A nanobody against Moraxella glutamate 5-kinase

The target was a sequence assigned to glutamate 5-kinase from Moraxella, possibly a single domain of it. Its site combined a group of strands with neighbouring loops and a helical stretch. All structures and effects on binding described here came from computational prediction, not laboratory measurement.

Target sequence: MNNEITNEIATAFDSDLKDAVKPFTGERNSVLNGGLDDWLGESINTATAHYSGRGVFSRFSAKEVNDTILASDVKLICLQSEVSDTPQIDDVINGFRVVAINKDPADVSYTIQLRQV

Starting nanobody: QVQLQESGGGLVQPGGSLRLSCIASGRTSEIDIMGWFRQVPGKERTFVSGINVDRGVTYYVNSVKGRFTISRDRAKNTVYLQMNSLKPEDTAVYYCAANRKGSTEKYWGQGTQVTVSS

The predicted pose of the binder on its target:
Amino acid sequence: MNNEITNEIATAFDSDLKDAVKPFTGERNSVLNGGLDDWLGESINTATAHYSGRGVFSRFSAKEVNDTILASDVKLICLQSEVSDTPQIDDVINGFRVVAINKDPADVSYTIQLRQV
Amino acid sequence: QVQLQESGGGLVQPGGSLRLSCIASGRTSEIDIMGWFRQVPGKERTFVSGINVDRGVTYYVNSVKGRFTISRDRAKNTVYLQMNSLKPEDTAVYYCAANRKGSTEKYWGQGTQVTVSS
């Protein structure tokens, strides 16, 4: 069941897959209303936000590829506790644009679809 | 209830580097964001960089992105601003600022002068 698979992934990040787990940085270039509204005032200056995490980068399988998931897209699986902010659509992670974000049913991990910009 | 003490300002040539520090004391568990503003004489303070002290998310105004790096040491309640590739336009008084969780009011440090000139 999905909870058991999700728990196995979380455990593996800390033990069996730690060598495959890679650090990443995320960047959000439009931080309007993103937690700094009162710090920026009415300035037209836009702040960028940076966050970090760890996860496993892989490819989507042929069975997963469809009209919205390209063979060239990258799959990033990470624990929610291992990411310092909540990823959002159009964030840039390691130079790739975030196209979609899915959560497992146990709400422990993200599966993030990344696309070359 | 929160006191901020800055250090690390000074005179540096264009292209040089400085590292500012800000130590928070008092009721530091209530701090949400710590960061830096700068002020040129005759103008209002403007945001430079900030960090959410619990989550470590960092923020930069576009004019310093890639040149300035903000970081924190949670054990010391200290925030650092590493300023590289300094330009004459970075010359200002730099103020540490912090807000309390759930509040828009800021605590301010005393300011430290940064001067970038040949």
């Amino acid at each position: 069941m999905n909870n058991e698979i999700t728990n196995e992934i979380a455990t593996a990040f800390d033990s069996d897959l730690k060598d495959a787990v890679k650090p990443f940085t995320g960047e959000r270039n439009s931080v309007l209303n993103g937690g700094l509204d009162d710090w920026l005032g009415e300035s037209i200056n836009t702040a960028t936000a940076h966050y970090s995490g760890r996860g496993v980068f892989s490819r989507f399988s042929a069975k997963e590829v469809n009209d919205t998931i390209l063979a060239s897209d990258v799959k990033l699986i990470c624990l929610q506790s291992e990411v310092s902010d909540t990823p959002q659509i159009d964030d840039v992670i390691n130079g790739f644009r975030v196209v979609a974000i899915n959560k497992d049913p146990a709400d422990v991990s993200y599966t993030i679809q990344l696309r070359q910009v | 209830q929160v006191q901020l003490q800055e250090s690390g300002g000074g005179l540096v040539q264009p292209g040089g580097s400085l590292r500012l520090s800000c130590i928070a004391s008092g009721r530091t568990s209530e701090i949400d964001i710590m960061g830096w503003f700068r002020q040129v004489p005759g103008k209002e303070r403007t945001f430079v960089s900030g960090i959410n002290v619990d989550r470590g998310v960092t923020y930069y105004v576009n004019s310093v992105k890639g040149r300035f790096t903000i970081s924190r040491d949670r054990a010391k309640n200290t925030v650092y601003l590493q300023m590289n590739s300094l330009k004459p336009e970075d010359t200002a008084v730099y103020y540490c600022a912090a807000n309390r969780k759930g509040s828009t009011e800021k605590y301010w440090g005393q300011g430290t002068q940064v001067t970038v000139s040949s």

Residues were numbered sequentially along each chain, not by an antibody scheme. Initially, binder Thr58 in CDR2 and framework Tyr60 formed backbone hydrogen bonds with target His50 and Thr48, while binder Lys65 made a salt bridge with target Glu27. Side chains from CDR1, CDR3 and the framework gathered around target Trp39. Each trial was built on and compared with the best design so far, called the reference.

In the first trial, binding after Gly35→Ser + Val57→Leu + Thr58→Ser + Ala98→Ile was predicted to be greatly reduced. Binder positions 35 and 98 had only grazed target Trp39, whereas Val57 had rested against target Ser84 and Asp85, beside the strand pairing. The variant could not be placed reliably, so no contact explained the loss, and the starting design remained the reference.

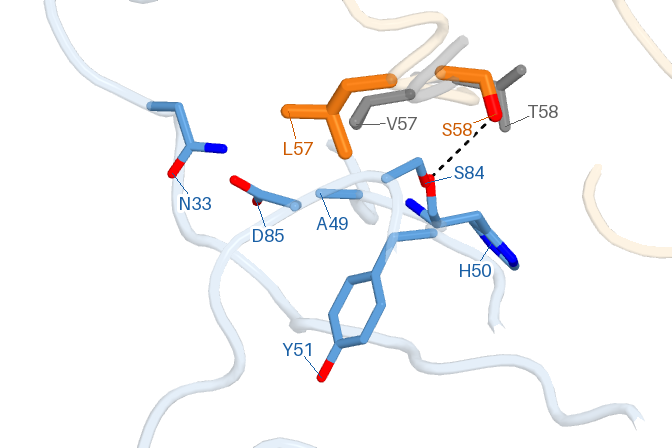
Val57→Leu + Thr58→Ser near target His50, Tyr51, Ser84 and Asp85, with old side chains gray, new ones orange and target residues blue. Dashes in these pictures mark polar contacts in a single prediction; the text goes by what most predictions agree on, which may be fewer bonds.

Lys106→Leu, in CDR3, probably made no real difference to predicted affinity. Both side chains lay against target Trp39, suggesting that leucine could stand in for the hydrocarbon stem of lysine. Binder Tyr59 lost contact with target Val31, and the edit was not kept.

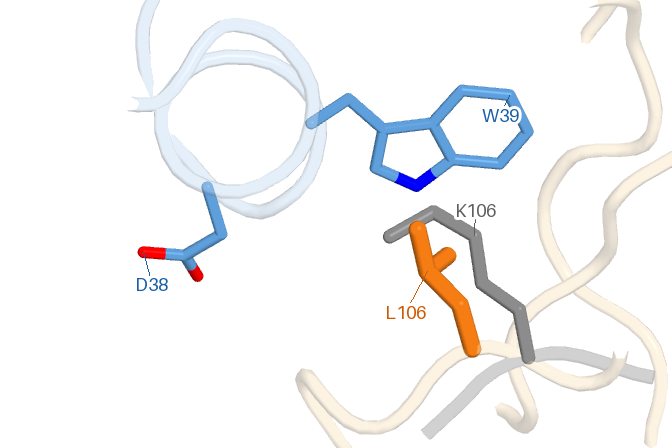
Lys106→Leu beside target Asp38 and Trp39.

The variant Asn99→Val, also in CDR3, was about level with the reference in predicted affinity. Valine met target Trp39 as asparagine had, so a more hydrophobic side chain brought no evident benefit. Asn99 stayed.

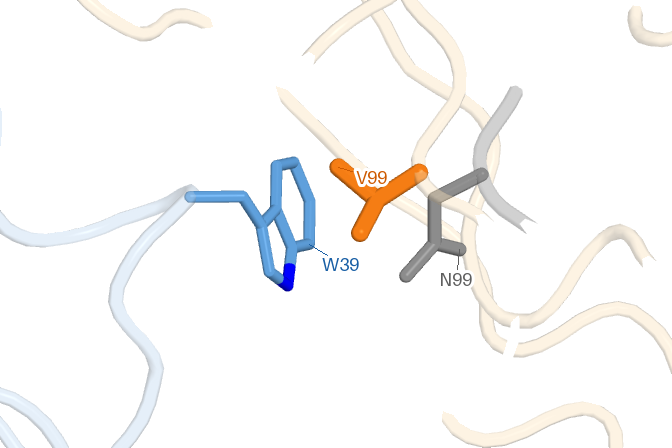
Asn99→Val beside target Trp39.

Bearing Val57→Ile in CDR2, the binder was predicted to bind with essentially unchanged strength. The slightly longer side chain reached the same target residues, Ser84 and Asp85, without finding a new partner. The reference stood.

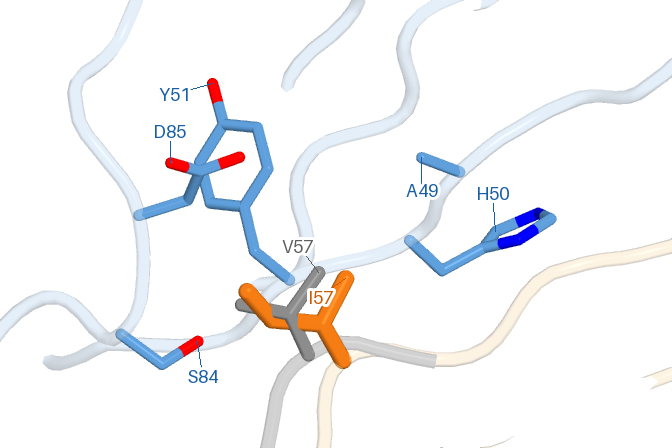
Val57→Ile near target His50, Tyr51, Ser84 and Asp85.

Predicted binding after Met34→Tyr + Thr58→His + Tyr59→Thr + Ala98→Met fell sharply. The edits removed a CDR2 ring that had touched target Val31, Leu36 and Ala49, altered the strand-pairing residue and enlarged side chains at the fringe of target Trp39. No dependable model of the complex emerged to separate these effects, and all were discarded.

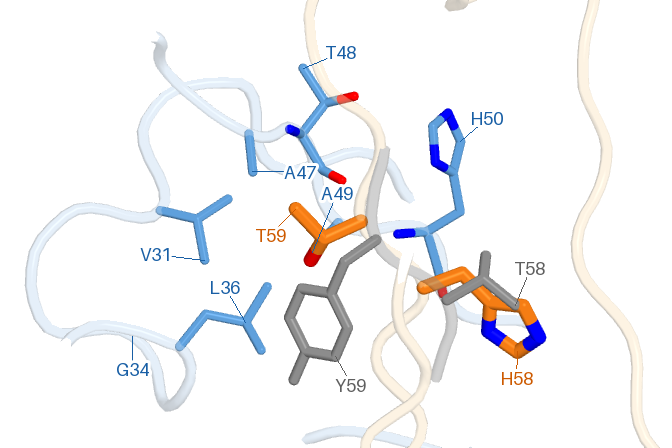
Thr58→His + Tyr59→Thr, overlaid on the reference pose, near target Val31, Leu36, Ala49 and His50.

Thr58→Trp was read as a gain in predicted affinity. Tryptophan preserved the backbone hydrogen bond with target His50 and spread its side chain over target Thr25, His50, Tyr51 and Ser52. The broad indole probably helped by covering strand surface beyond the reach of threonine. Hydrogen bonding to target Ser84 passed from binder Arg55 to Gly56, and binder Asn99 gained a hydrogen bond to target Trp39. This design became the reference.

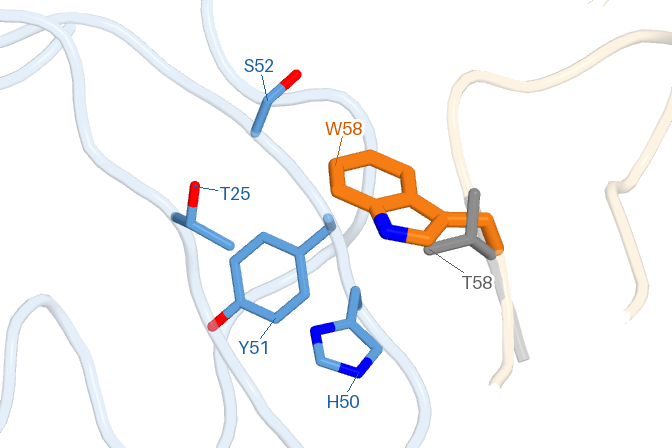
Thr58→Trp with target Thr25, His50, Tyr51 and Ser52.

The variant Gly35→Leu + Val57→Ile gained predicted affinity and was carried forward. In CDR1, Leu35 pressed against target Trp39, which glycine had hardly reached, while Ile57 kept valine's contact with target Asp85. Binder Ile33 and Phe47 left Trp39 and picked up target Gly35 and Ala47, respectively, and binder Tyr59 gained a hydrogen bond to the backbone of target Gly34. The earlier neutrality of Val57→Ile pointed toward leucine, but neither edit was tested alone on this reference.

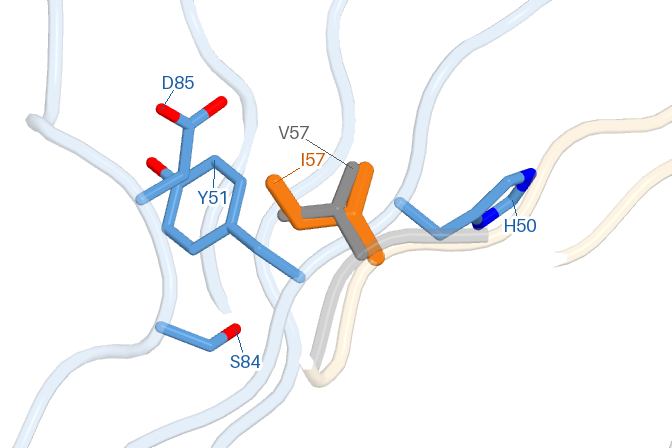
Val57→Ile near target His50, Tyr51, Ser84 and Asp85.

With Ala97→Trp in CDR3, the binder was predicted to bind far less strongly. Position 97 still touched target Trp39, but binder Ile33, Tyr59 and Val61 lost their respective contacts with target Gly35, Gly34 and Thr46. Among these neighbours, the large ring may have pushed the target loop out of place. The edit was set aside.

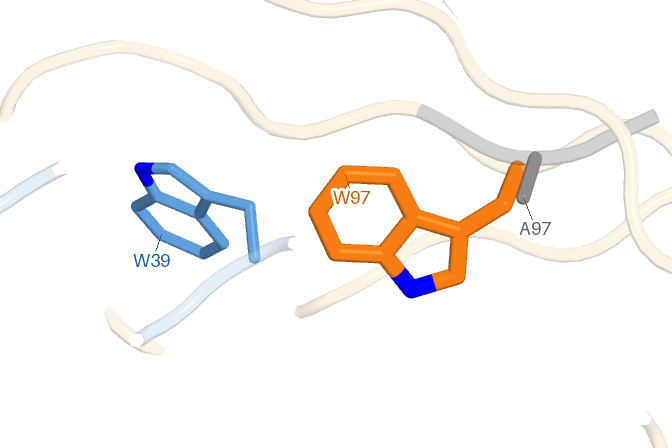
Ala97→Trp beside target Trp39.

Binding after Trp58→Leu was predicted to be reduced. The backbone hydrogen bond to target His50 survived, but the side-chain packing across the strands disappeared, as did the bond from binder Gly56 to target Ser84. Hydrophobicity alone apparently could not replace a wide, flat ring, and Trp58 was retained.

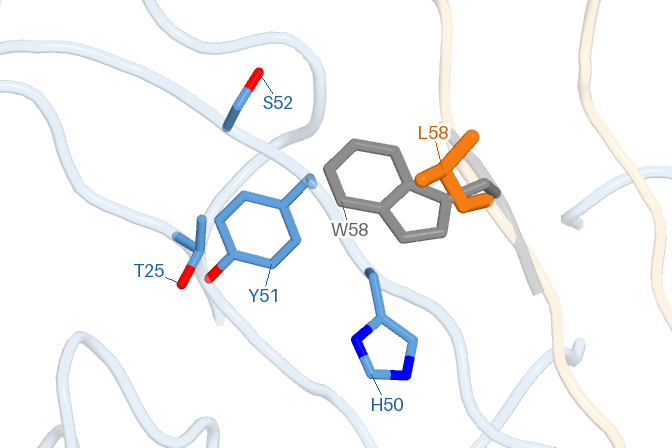
Trp58→Leu with target Thr25, His50, Tyr51 and Ser52.

For Ala97→Trp + Asn99→His, the prediction was a large loss of affinity. Both CDR3 positions remained against target Trp39, yet the contacts with target Gly34 and Gly35 were again lost. Histidine evidently did not offset the cost of the neighbouring tryptophan, and the pair was dropped.

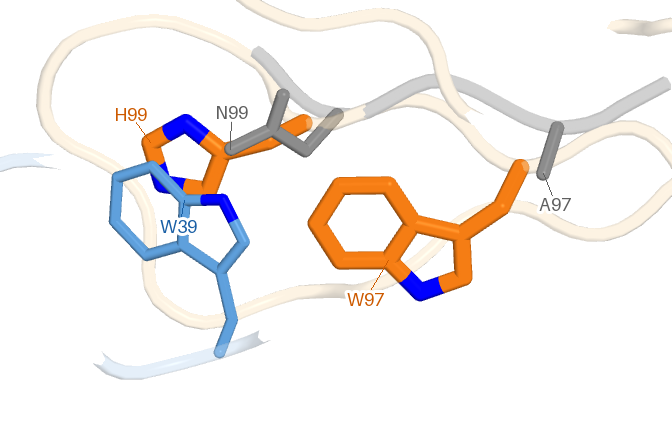
Ala97→Trp + Asn99→His beside target Trp39.

The variant Leu35→Ile + Asn52→Gly + Tyr59→Thr + Asn99→Asp fell far below the reference in predicted affinity and was rejected. Ile35 touched target Leu36 as well as Trp39, Asp99 added a hydrogen bond to that tryptophan, and binder position 52 had no steady partner either way. Thr59 kept target Ala49 but gave up Val31, Leu36 and the bond to Gly34. Losing the tyrosine was a plausible cause, though not an isolated one.

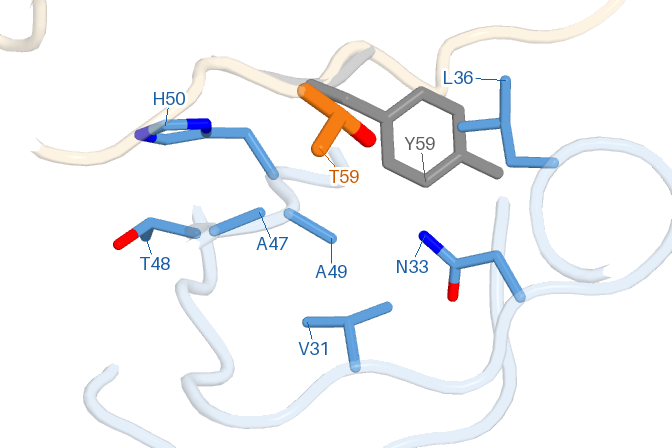
Tyr59→Thr near target Val31, Leu36 and Ala49.

Bearing Gly56→Asn + Ile57→Ser in CDR2, the binder was expected to bind less strongly. Asn56 kept the backbone bond to target Ser84 and added a hydrogen bond to target Ser52, but Ser57 left target Asp85 and only brushed nearby residues. The new polar contact may not have repaid the lost packing. Neither edit was kept.

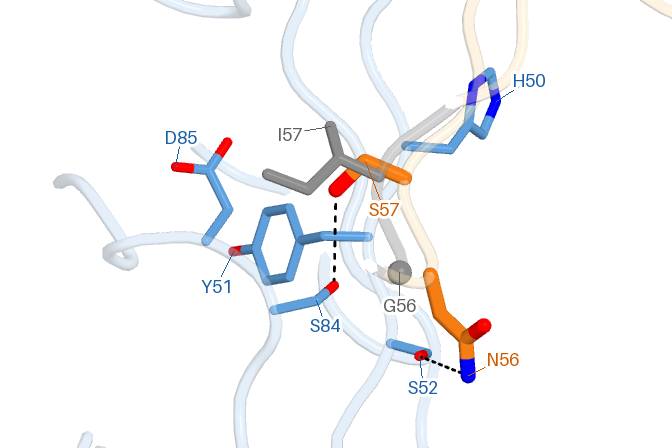
Gly56→Asn + Ile57→Ser near target Ser52, Ser84 and Asp85.

Modelled binding after Ile33→Thr + Ile57→Arg + Tyr59→Phe + Ala98→Ser was reduced. Arg57 formed a salt bridge with target Asp85, while Thr33 traded target Gly35 and Leu36 for Trp39, and Ser98 had no consistent contact. Phe59, lacking a hydroxyl, lost the bond to target Gly34 and exchanged target Val31 for Trp39. A looser hold on that loop may have outweighed the charge pair. The reference was unchanged.

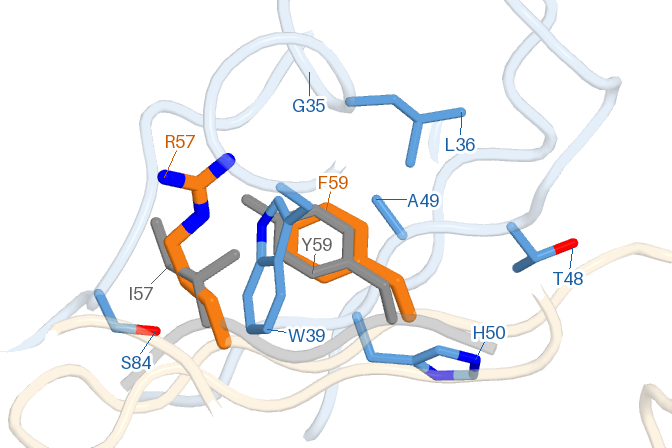
Ile57→Arg + Tyr59→Phe near target Leu36, Trp39, Ala49 and Ser84.

Ala97→Leu was read as a large loss in predicted affinity. Leucine still met target Trp39, but binder Phe37 no longer did, and binder Phe47 and Tyr59 lost target Ala47 and Val31. Added bulk again seemed to disturb the surrounding fit in this reference, so alanine stayed.

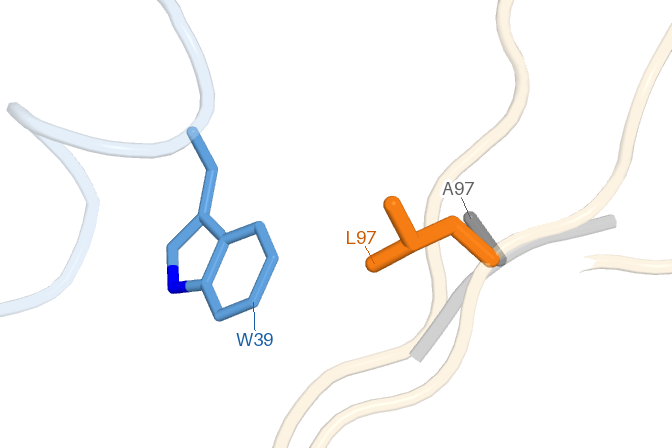
Ala97→Leu beside target Trp39.

The variant Ile33→Phe + Ala97→Trp + Ser103→Asp + Lys106→Leu gained predicted affinity and became the reference. In CDR1, Phe33 held target Gly35 and Leu36 as isoleucine had. Trp97 and Leu106 lay against target Trp39, which Asp103 now skimmed, and the lysine's hydrogen bond to target Asp38 was gone. Binder Leu35 moved from target Trp39 to Leu36, binder Phe37 also left Trp39, and binder Tyr59 lost its bond to target Gly34.

Trp97, damaging in earlier predictions, was thus accommodated in different company. The other edits may have let the side chains around target Trp39 repack, but the contacts did not reveal which edit mattered.

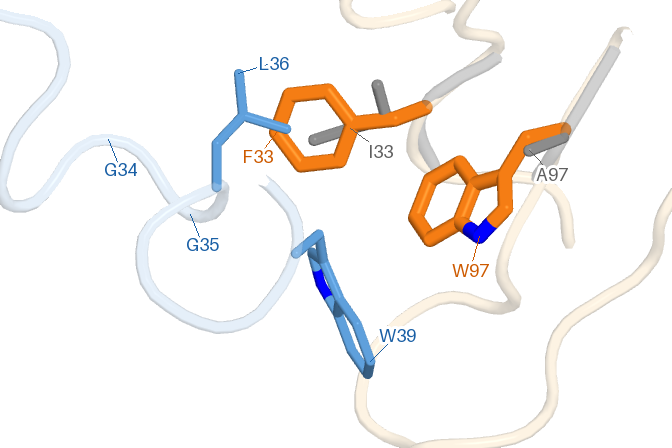
Ile33→Phe + Ala97→Trp with target Gly34, Gly35, Leu36 and Trp39.

Carrying Phe33→Tyr + Ile57→Val, the binder was predicted to bind less strongly. Tyr33 still met target Gly35 and Leu36, and Val57 still met target Asp85, although binder Phe47 lost target Ala47. These small differences did not clearly explain the decline, and the edits were discarded.

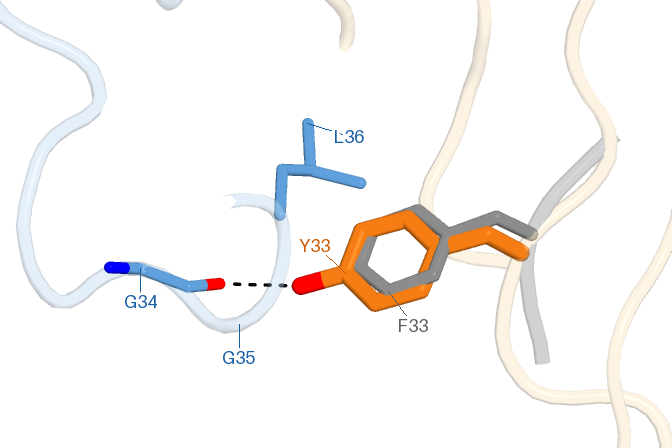
Phe33→Tyr beside target Gly34, Gly35 and Leu36.

Computed binding after Phe33→Ile + Trp58→Thr was greatly reduced. Restoring these starting residues removed the rings that had covered target Gly35 and Leu36 and the strands around target His50. No trustworthy bound arrangement was found, and the reference stood.

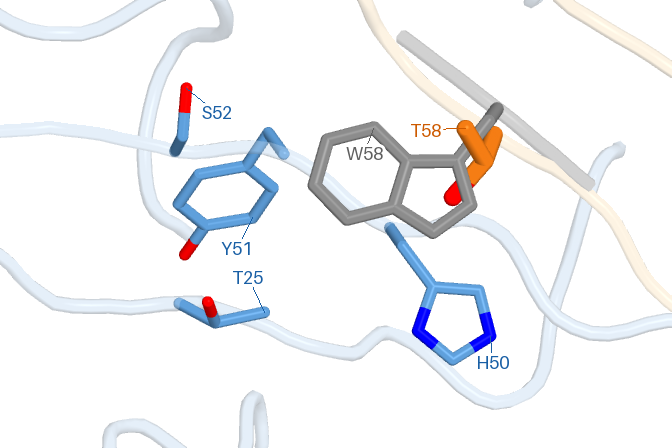
Trp58→Thr, overlaid on the reference pose, with target Thr25, His50, Tyr51 and Ser52.

For Trp58→Leu on this reference, the prediction was a large loss of affinity. Leucine had earlier preserved the strand pairing, but now the binder could not be positioned with confidence. This suggested that the design depended heavily on the indole's contacts with target Thr25, His50, Tyr51 and Ser52. Trp58 stayed.

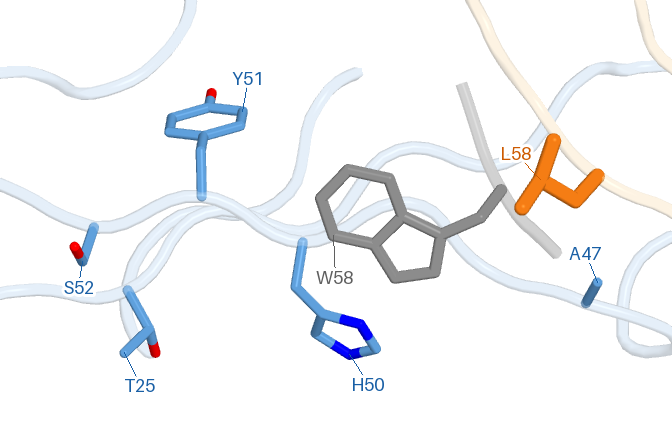
Trp58→Leu near target Thr25, Ala47, His50, Tyr51 and Ser52.

The best design overall came from the fifteenth trial and carried Ile33→Phe + Gly35→Leu + Val57→Ile + Thr58→Trp + Ala97→Trp + Ser103→Asp + Lys106→Leu. Its interface was modelled with confidence, and its predicted binding was far better than that of the starting nanobody.

Final nanobody: QVQLQESGGGLVQPGGSLRLSCIASGRTSEIDFMLWFRQVPGKERTFVSGINVDRGIWYYVNSVKGRFTISRDRAKNTVYLQMNSLKPEDTAVYYCWANRKGDTELYWGQGTQVTVSS

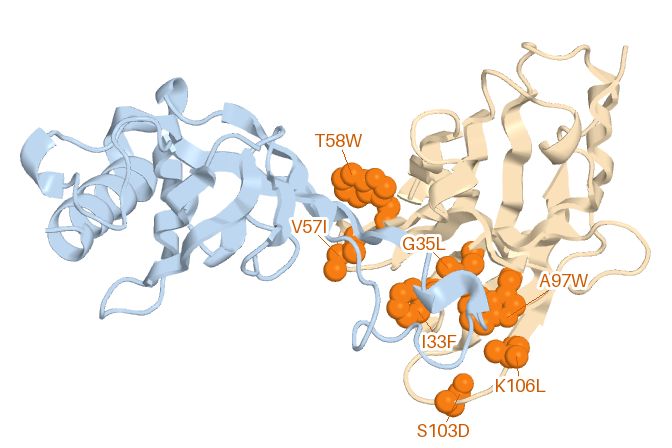
The whole final complex, with the target pale blue, the binder pale orange and side chains that differ from the start as orange spheres.

The predictions favored a binder that held both the target's strands and its Trp39 loop. Along the strands, binder positions 58, 60 and 62 supplied backbone hydrogen bonds, and Lys65 paired with target Glu27. The clearest preference was for a broad aromatic side chain, tryptophan, at binder position 58. Beside it, the favored designs kept glycine at 56, a branched hydrophobic residue at 57 and tyrosine at 59, although that evidence came mostly from combined edits.

At the loop, the predictions favored a hydrophobic set, with binder Phe33 and Leu35 against target Leu36, and binder Trp97 and Leu106 against target Trp39. They argued against shrinking position 58, enlarging position 97 on its own, and accepting a new hydrogen bond or salt bridge at the price of established packing.